Client: The target is a bacterial type II toxin-antitoxin system RelE/ParE family toxin.

Target sequence: MKVTLHPAAEQDVHEAAAFYEREGSPIVAARFVAEFKRLAALLLEHPDIGSPRSNGQRGFAMSVFPYTVVYRVIADEVRILVVKHDSKRPGFGGRRA

Starting minibinder sequence: MRIVSAYIEKLDENNVAAVVEYEDEDGNPHRKSRRFRKSDYPGYQAYFKAWTALAQMRSEVLQ

Modelled complex:
Amino acid sequence: MKVTLHPAAEQDVHEAAAFYEREGSPIVAARFVAEFKRLAALLLEHPDIGSPRSNGQRGFAMSVFPYTVVYRVIADEVRILVVKHDSKRPGFGGRRA
Amino acid sequence: MRIVSAYIEKLDENNVAAVVEYEDEDGNPHRKSRRFRKSDYPGYQAYFKAWTALAQMRSEVLQ
């Protein structure tokens, strides 16, 4: 089992970290990135824990930050497609593959 | 050099790896990987090191 990050999801993480650095501190931004990496490890260990969504995707809410990770499981791959703030519309990034 | 894939892989219950698969300018396939033992680190640190290694390896391939 492997985990990959769609380029747009990688950008989502960078943008979220930049937001927390501006509105908080470098420490808060680092916590966001660390929590994301912990969640990616959790999804690699347990790909089925996310809630089912349309188009075969799954969502998993971060525990400390108001963000949801959207991913899909394709054979032996967990592909992270979206990392979005919970205020974004549910379909945000839905066309990413 | 062209990166074909880059990922974190669970090798077994105690081992994770950062993997980069790439093609040279002649189209020949190559693979770089770096393994981390989960038992060598507290918490999720093996995964954190693997993500850092993945980014470093991607950069090295594209130089």

Consultant: All structures and effects on binding here are computed estimates, untested by experiment.

Client: The binder's Ile8 packs against target Val3 and shares a backbone hydrogen bond with it. Its Tyr47 rests on target Ala41 and Glu45, hydrogen-bonding to the latter. What is your best estimate: does Ile8→Trp + Tyr47→Leu strengthen, weaken or preserve binding?

Consultant: Weakens it greatly, by this estimate. No reliable bound arrangement emerges, so the start remains the running best. Tryptophan may crowd the paired strands, and leucine cannot make tyrosine's side-chain hydrogen bond.

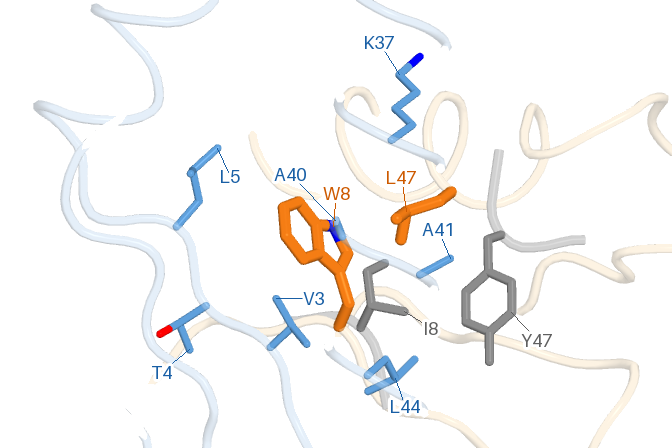
Ile8→Trp + Tyr47→Leu near target Val3, Ala41 and Leu44, with old side chains gray, new ones orange and target residues blue. Each close-up shows one of several predicted models, with close polar atoms joined by dashes; the text counts only contacts that most of the models share.

Client: On the same binder helix as Tyr47, Trp51 leans on target Lys37. Tell me plainly whether Tyr47→Asn + Trp51→Asp helps or harms binding.

Consultant: Harms it badly, in the prediction. The binder cannot be placed with confidence, and neither mutation is kept. Small polar groups probably cannot cover the surface that the two aromatic side chains did.

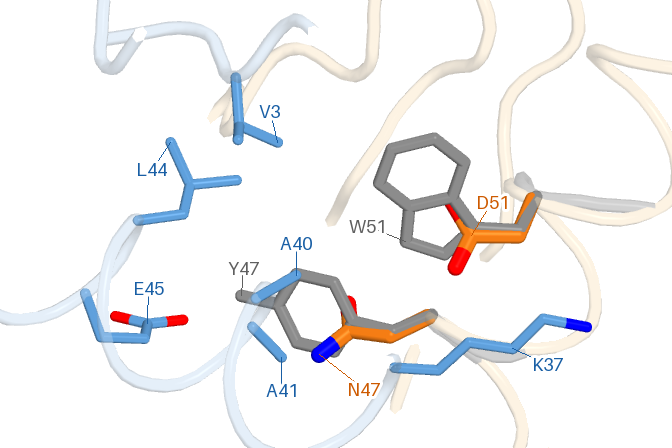
Tyr47→Asn + Trp51→Asp, overlaid on the earlier pose, near target Lys37, Ala41 and Glu45.

Client: The binder's Glu9 lies against target Lys2, and its loop residue Tyr44 against target Arg38 and Ala41. Choose one label for Glu9→Tyr + Tyr44→Gln: beneficial, detrimental or neutral.

Consultant: Detrimental, and strongly so as modeled, so the start stands. The complex is too uncertain to read contacts from. Removing a negative charge beside target Lys2 could be costly, but I cannot separate that from the loop mutation.

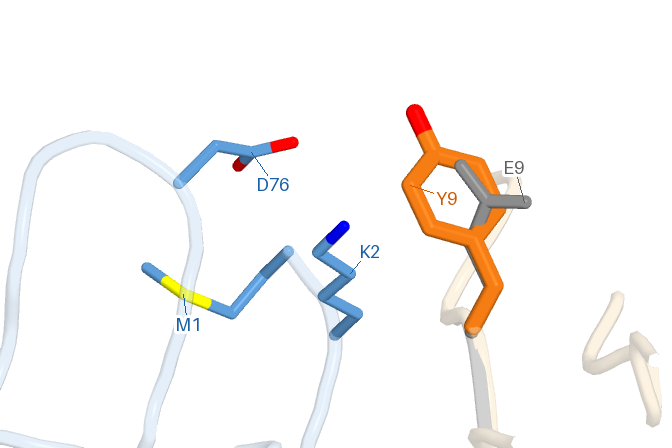
Glu9→Tyr beside target Met1, Lys2 and Asp76.

Client: The binder's Lys38 forms a salt bridge with target Glu45, and its Phe48 touches target Lys37. Which direction does binding move with Lys38→Arg + Phe48→Leu?

Consultant: Nowhere; predicted binding stays about flat, and the running best is unchanged. Arginine keeps the bridge and leucine keeps the packing, which suggests that similar chemistry suffices here. Binder Tyr47 also reaches target Leu44, and binder Trp51 reaches target Ala40, without evident benefit.

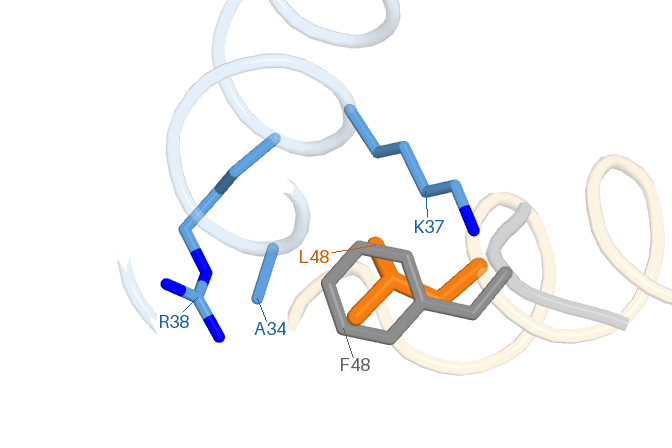
Phe48→Leu beside target Ala34, Lys37 and Arg38.

Client: The binder's Ser5, on its first strand, has no lasting target contact, while its Trp51 meets target Lys37. If Ser5→Glu + Trp51→Phe were made, would binding suffer?

Consultant: No, it is predicted to improve, and this design becomes the running best. Glu5 forms a salt bridge with target Lys2, despite sitting near the target's negative Glu77. Phe51 packs against target Lys37 and Ala40. The gain could come from the new charge pair, the fit of the smaller ring, or both.

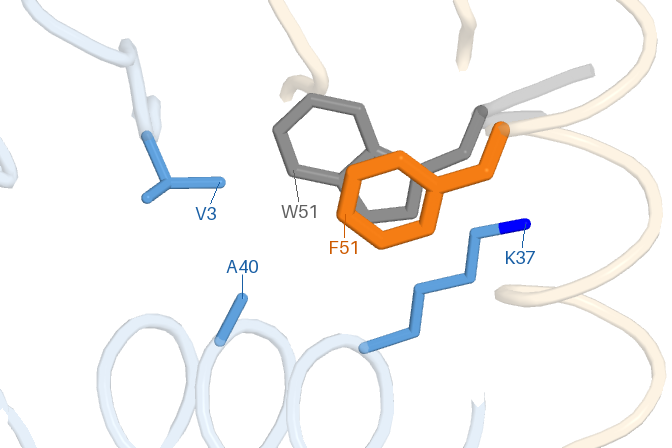
Trp51→Phe beside target Val3, Lys37 and Ala40.

Client: Binder Glu5 now pairs with target Lys2, and binder Tyr44 still covers target Arg38 and Ala41. Does Glu5→Lys + Tyr44→Leu weaken or strengthen binding?

Consultant: Weakens it sharply in the model, so both are dropped. Lys5 bridges to target Glu77 instead, and Leu44 keeps only target Arg38, while binder Tyr47 gains target Leu44. Since one salt bridge replaces another, the contacts do not readily explain so large a loss.

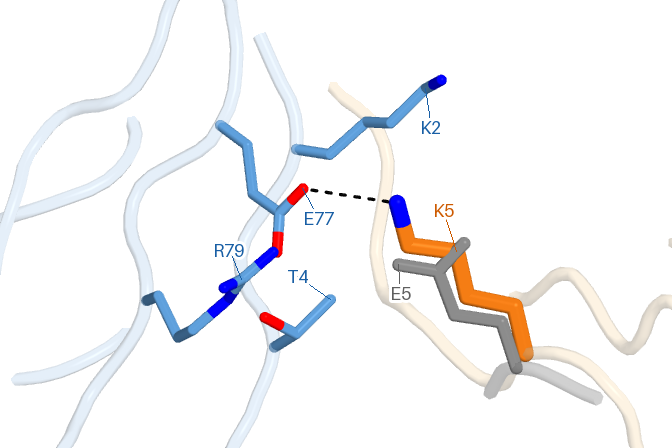
Glu5→Lys among target Lys2, Thr4, Glu77 and Arg79.

Client: In the running best, binder Phe48 touches target Lys37 and Arg38, while Arg35, on the binder's third strand, makes no steady contact. Would you estimate that Arg35→Ile + Phe48→Met strengthens, weakens or preserves binding?

Consultant: Strengthens, by this estimate, and both mutations carry forward. Met48 lies against target Ala34 and Lys37, and binder Tyr44 picks up target Leu42. Flexible methionine may follow the target helix better. Ile35 stays out of the interface, but its branched side chain may steady the binder's strand, so either could contribute.

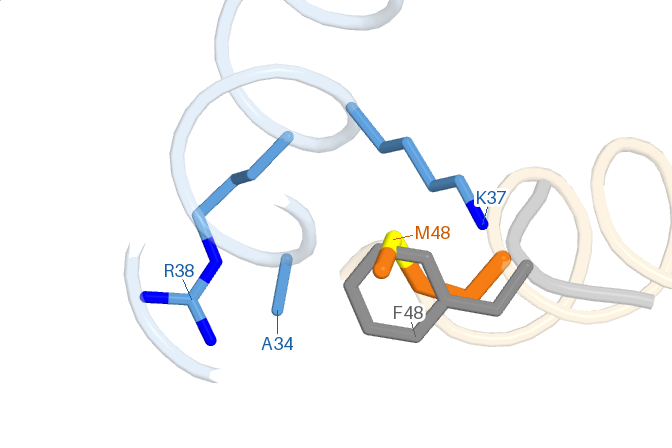
Phe48→Met beside target Ala34, Lys37 and Arg38.

Client: Binder Tyr7 covers target Lys2 and Thr4. Binder Lys10 has a backbone hydrogen bond with target Met1, packs against target Leu44 and Glu45, and forms a salt bridge with that glutamate. Does Tyr7→Asp + Lys10→Arg help or harm?

Consultant: Harms, with a large predicted loss and no trustworthy placement, so neither is kept. Aspartate lacks the ring that lay across the target strand. Arginine keeps the charge, though its broader tip may fit less well.

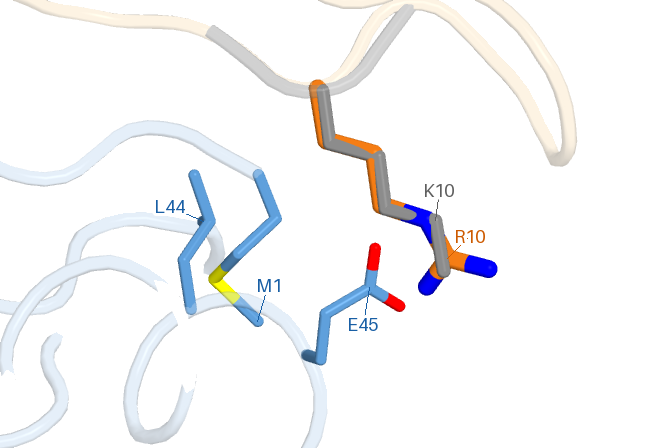
Lys10→Arg, overlaid on the earlier pose, near target Met1, Leu44 and Glu45.

Client: Binder Glu5 bridges to target Lys2, and binder Phe51 contacts target Lys37 and Ala40. Is Glu5→Arg + Phe51→Trp beneficial, detrimental or neutral?

Consultant: Neutral, as computed, so Glu5 and Phe51 stay. Arg5 pairs with target Glu77, and Trp51 touches target Leu5 as well as Lys37 and Ala40. Position 5 apparently can find a partner with either charge, although the two mutations might also offset each other.

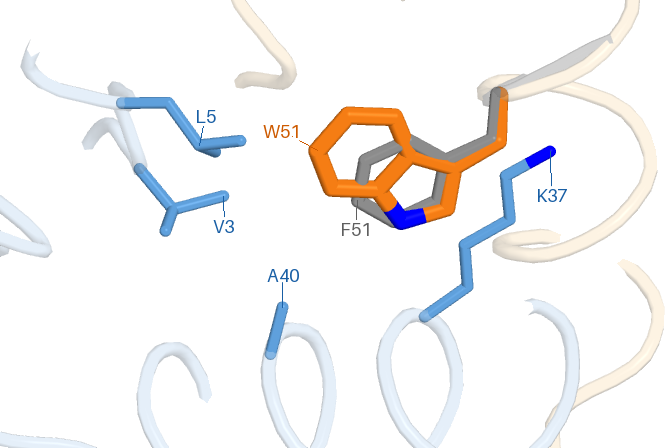
Phe51→Trp among target Val3, Leu5, Lys37 and Ala40.

Client: Binder Tyr47 now spans target Ala41, Leu44 and Glu45, with its hydrogen bond intact, and binder Phe51 sits on target Lys37 and Ala40. Which way does binding move with Tyr47→Met + Phe51→Leu?

Consultant: Steeply downward in the prediction, with no dependable complex, and the running best holds. Both replacements are hydrophobic, so greasiness alone seems insufficient. Ring shape, the hydrogen bond or both probably matter.

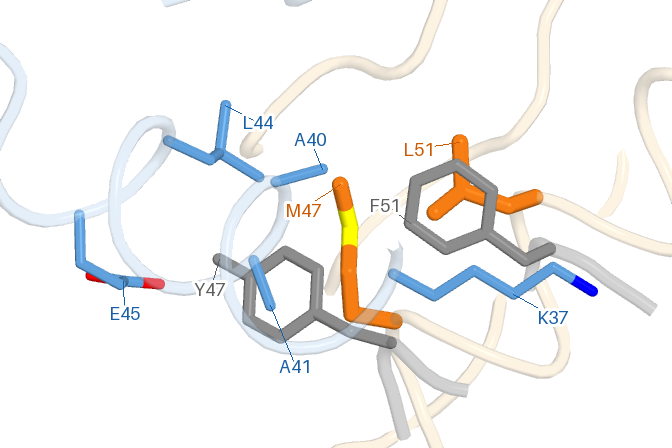
Tyr47→Met + Phe51→Leu facing target Lys37, Ala40, Ala41, Leu44 and Glu45.

Client: The binder's Lys38 and Arg58 form salt bridges with target Glu45 and Glu10, respectively. Would binding suffer with Lys38→Thr + Arg58→Tyr?

Consultant: Yes, it is expected to suffer heavily, and the design is set aside. Where the binder sits becomes unclear. Neutral side chains cannot replace those charge pairs, which is a likely cause, though I cannot say which bridge matters more.

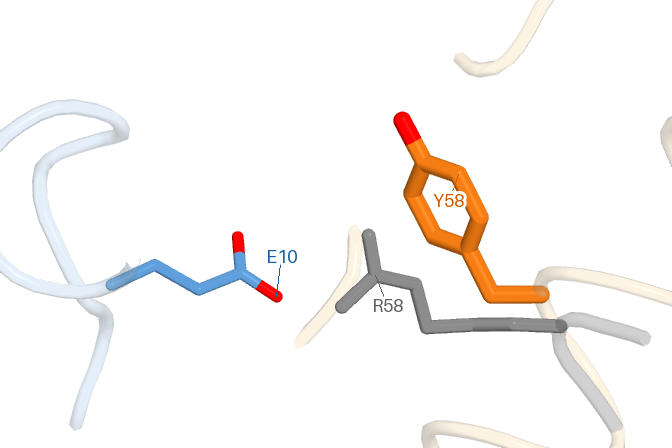
Arg58→Tyr beside target Glu10.

Client: Binder Glu9 rests against target Lys2, while Ala53 in the binder's helix has no regular target partner. Does Glu9→Lys + Ala53→Leu weaken or strengthen binding?

Consultant: Weakens it greatly, as modeled, so neither carries forward. Lys9 still touches target Lys2, and Leu53 finds no partner. Binder Phe51 gains target Val3, and binder Thr52 hydrogen-bonds to target Lys37. Those additions may be outweighed by repulsion between the neighboring lysines, or by leucine crowding the binder's own fold.

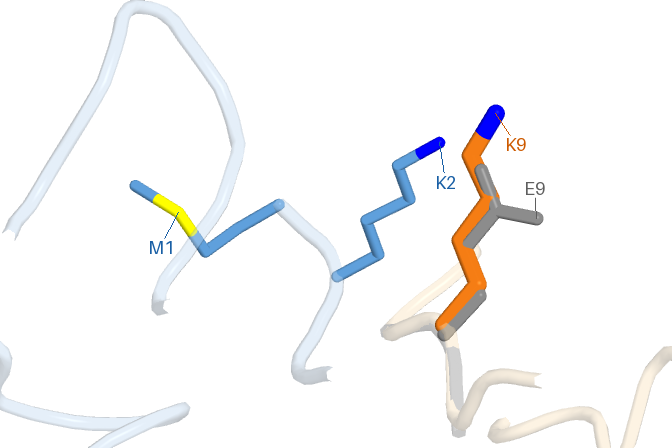
Glu9→Lys beside target Met1 and Lys2.

Client: Binder Ile8 holds target Val3 through both backbone and side chain. Binder Tyr47 packs against target Ala41, Leu44 and Glu45, hydrogen-bonding to the last. What is your estimate for Ile8→Val + Tyr47→Phe: strengthened, weakened or preserved binding?

Consultant: Much weakened, by this estimate, and the running best stays. Val8 keeps the backbone bond but loses the packing on target Val3. Phe47 keeps the packing but loses the hydrogen bond. Elsewhere, binder Met48 leaves target Lys37 and binder Glu13 moves away from target Glu45, while binder Phe51 and Thr52 gain target Val3 and Lys37, respectively. Just one carbon and one hydroxyl are removed, which suggests that at least one of these sites needs a precise fit.

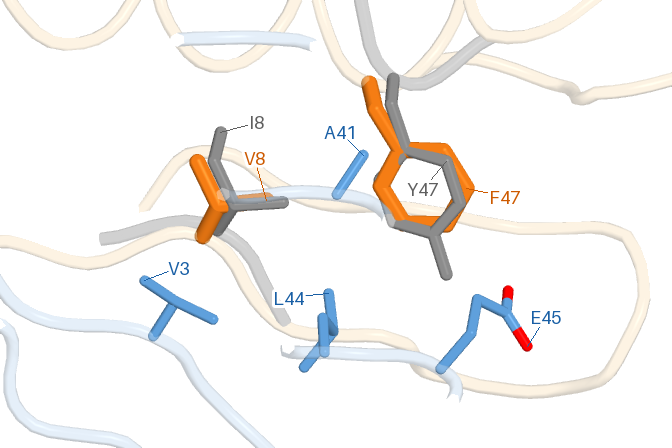
Ile8→Val + Tyr47→Phe near target Val3, Ala41, Leu44 and Glu45.

Client: In the binder's loops, Asn14 has no steady target contact, and Tyr44 now touches target Ala41 and Leu42. Plainly, does Asn14→Asp + Tyr44→Gly help or harm?

Consultant: Helps, according to the prediction, and this becomes the running best. Neither new residue holds a contact with the target, so the contacts do not explain the gain. Glycine might let the loop turn more easily before the helix, or aspartate might favor the shape of its own loop.

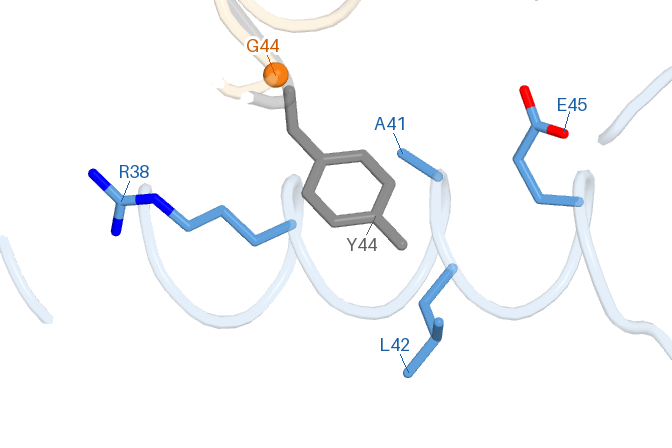
Tyr44→Gly near target Arg38, Ala41, Leu42 and Glu45.

Client: Binder Ile8 still meets target Val3, and binder Phe51 meets target Lys37 and Ala40. Which label fits Ile8→Asp + Phe51→Asp: beneficial, detrimental or neutral?

Consultant: Detrimental, by a wide computed margin. No convincing complex appears, and both are discarded. Burying carboxylates against nonpolar surface means stripping away their water, probably at a cost that target Lys37 cannot repay.

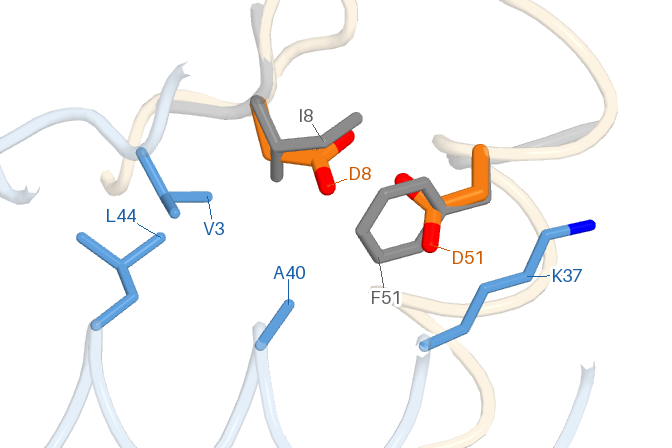
Ile8→Asp + Phe51→Asp, overlaid on the earlier pose, near target Val3, Lys37 and Ala40.

Client: Binder Glu5 pairs with target Lys2 near Glu77, and binder Ile8 lies against target Val3. Where does binding go with Glu5→Asp + Ile8→Tyr?

Consultant: Far downward in the model, leaving the binder's position unresolved and the running best unchanged. Aspartate keeps the charge with less reach, while tyrosine may be too bulky for the space isoleucine fills.

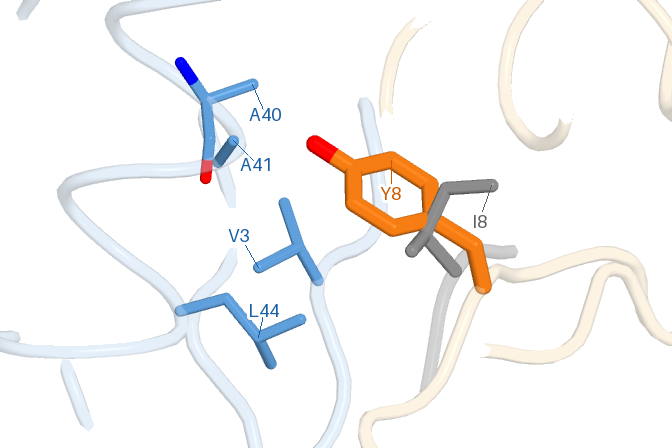
Ile8→Tyr among target Val3, Ala40, Ala41 and Leu44.

Client: Binder Tyr47 engages target Ala41, Leu44 and Glu45, and binder Met48 touches target Ala34 and Lys37. If Tyr47→Trp + Met48→Leu were made, would binding suffer?

Consultant: Yes, predicted binding suffers severely, with no credible docking, so neither is adopted. Leucine at 48 is tolerated in an earlier design, which points suspicion toward Trp47. Its larger ring may be unable to reproduce tyrosine's packing and hydrogen bond together.

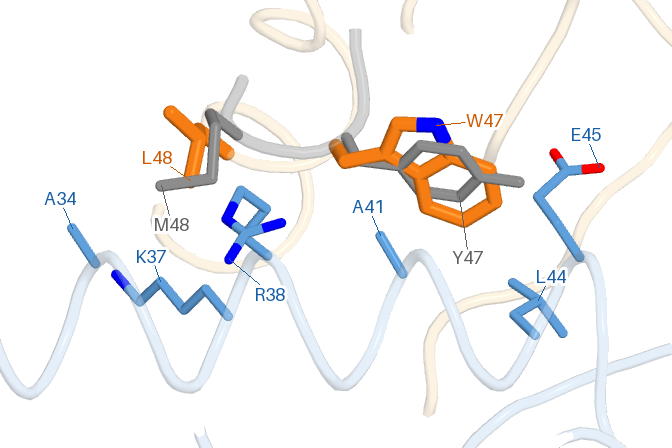
Tyr47→Trp + Met48→Leu along target Ala34, Lys37, Ala41, Leu44 and Glu45.

Client: With binder Ile8 on target Val3, and binder Tyr47 on target Ala41, Leu44 and Glu45, does Ile8→Tyr + Tyr47→Leu weaken or strengthen binding?

Consultant: Weakens it greatly, by prediction, and the running best stands. The arrangement is too doubtful to assign contacts. Crowding at position 8 and the loss of the ring and hydroxyl at 47 are both plausible causes.

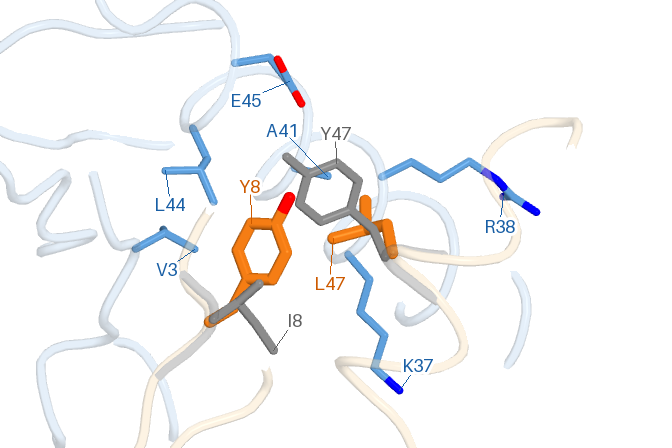
Ile8→Tyr + Tyr47→Leu, overlaid on the earlier pose, near target Val3, Ala41, Leu44 and Glu45.

Client: Which design is best overall?

Consultant: The one carrying Ser5→Glu + Asn14→Asp + Arg35→Ile + Tyr44→Gly + Phe48→Met + Trp51→Phe. It is predicted to bind far better than the start, and its interface is modeled with confidence.

Final sequence: MRIVEAYIEKLDEDNVAAVVEYEDEDGNPHRKSRIFRKSDYPGGQAYMKAFTALAQMRSEVLQ

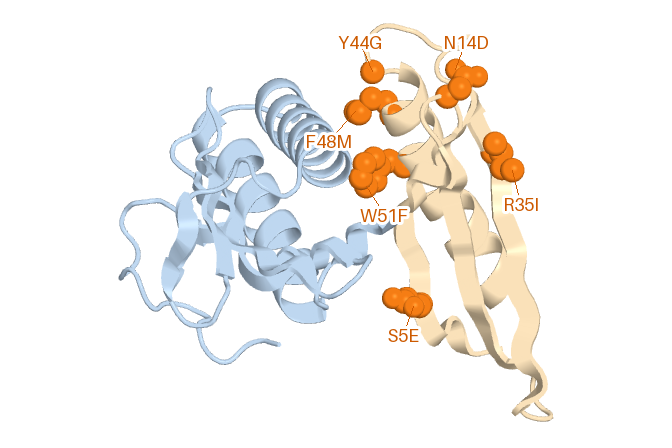
The whole final complex, with the target pale blue, the binder pale orange and side chains that differ from the start as orange spheres.

Client: What does this target want from a binder?

Consultant: The predictions favor a binder strand paired with the target's first strand, through backbone bonds from Ile8 to target Val3 and from Lys10 to target Met1. They favor a medium-sized, branched hydrophobic residue at binder position 8, flanked by aromatic Tyr7 and acidic Glu9. Binder Glu5 adds a salt bridge to target Lys2, though arginine there is tolerated alongside Trp51.

Against the target helix, they favor tyrosine at binder position 47 for both ring and hydroxyl, a hydrophobic residue such as methionine at 48, and an aromatic ring at 51. Positive side chains at binder positions 10 and 38 meet target Glu45, and another at 58 meets target Glu10. Binder position 44 need not touch the target.

The predictions argue against shrinking, enlarging or charging binder Ile8, replacing its Tyr47, losing its rings at 7 or 51, giving up its Glu9, or neutralizing positions 38 and 58. Each of those warnings rests on paired mutations, so the share of any single position remains an inference.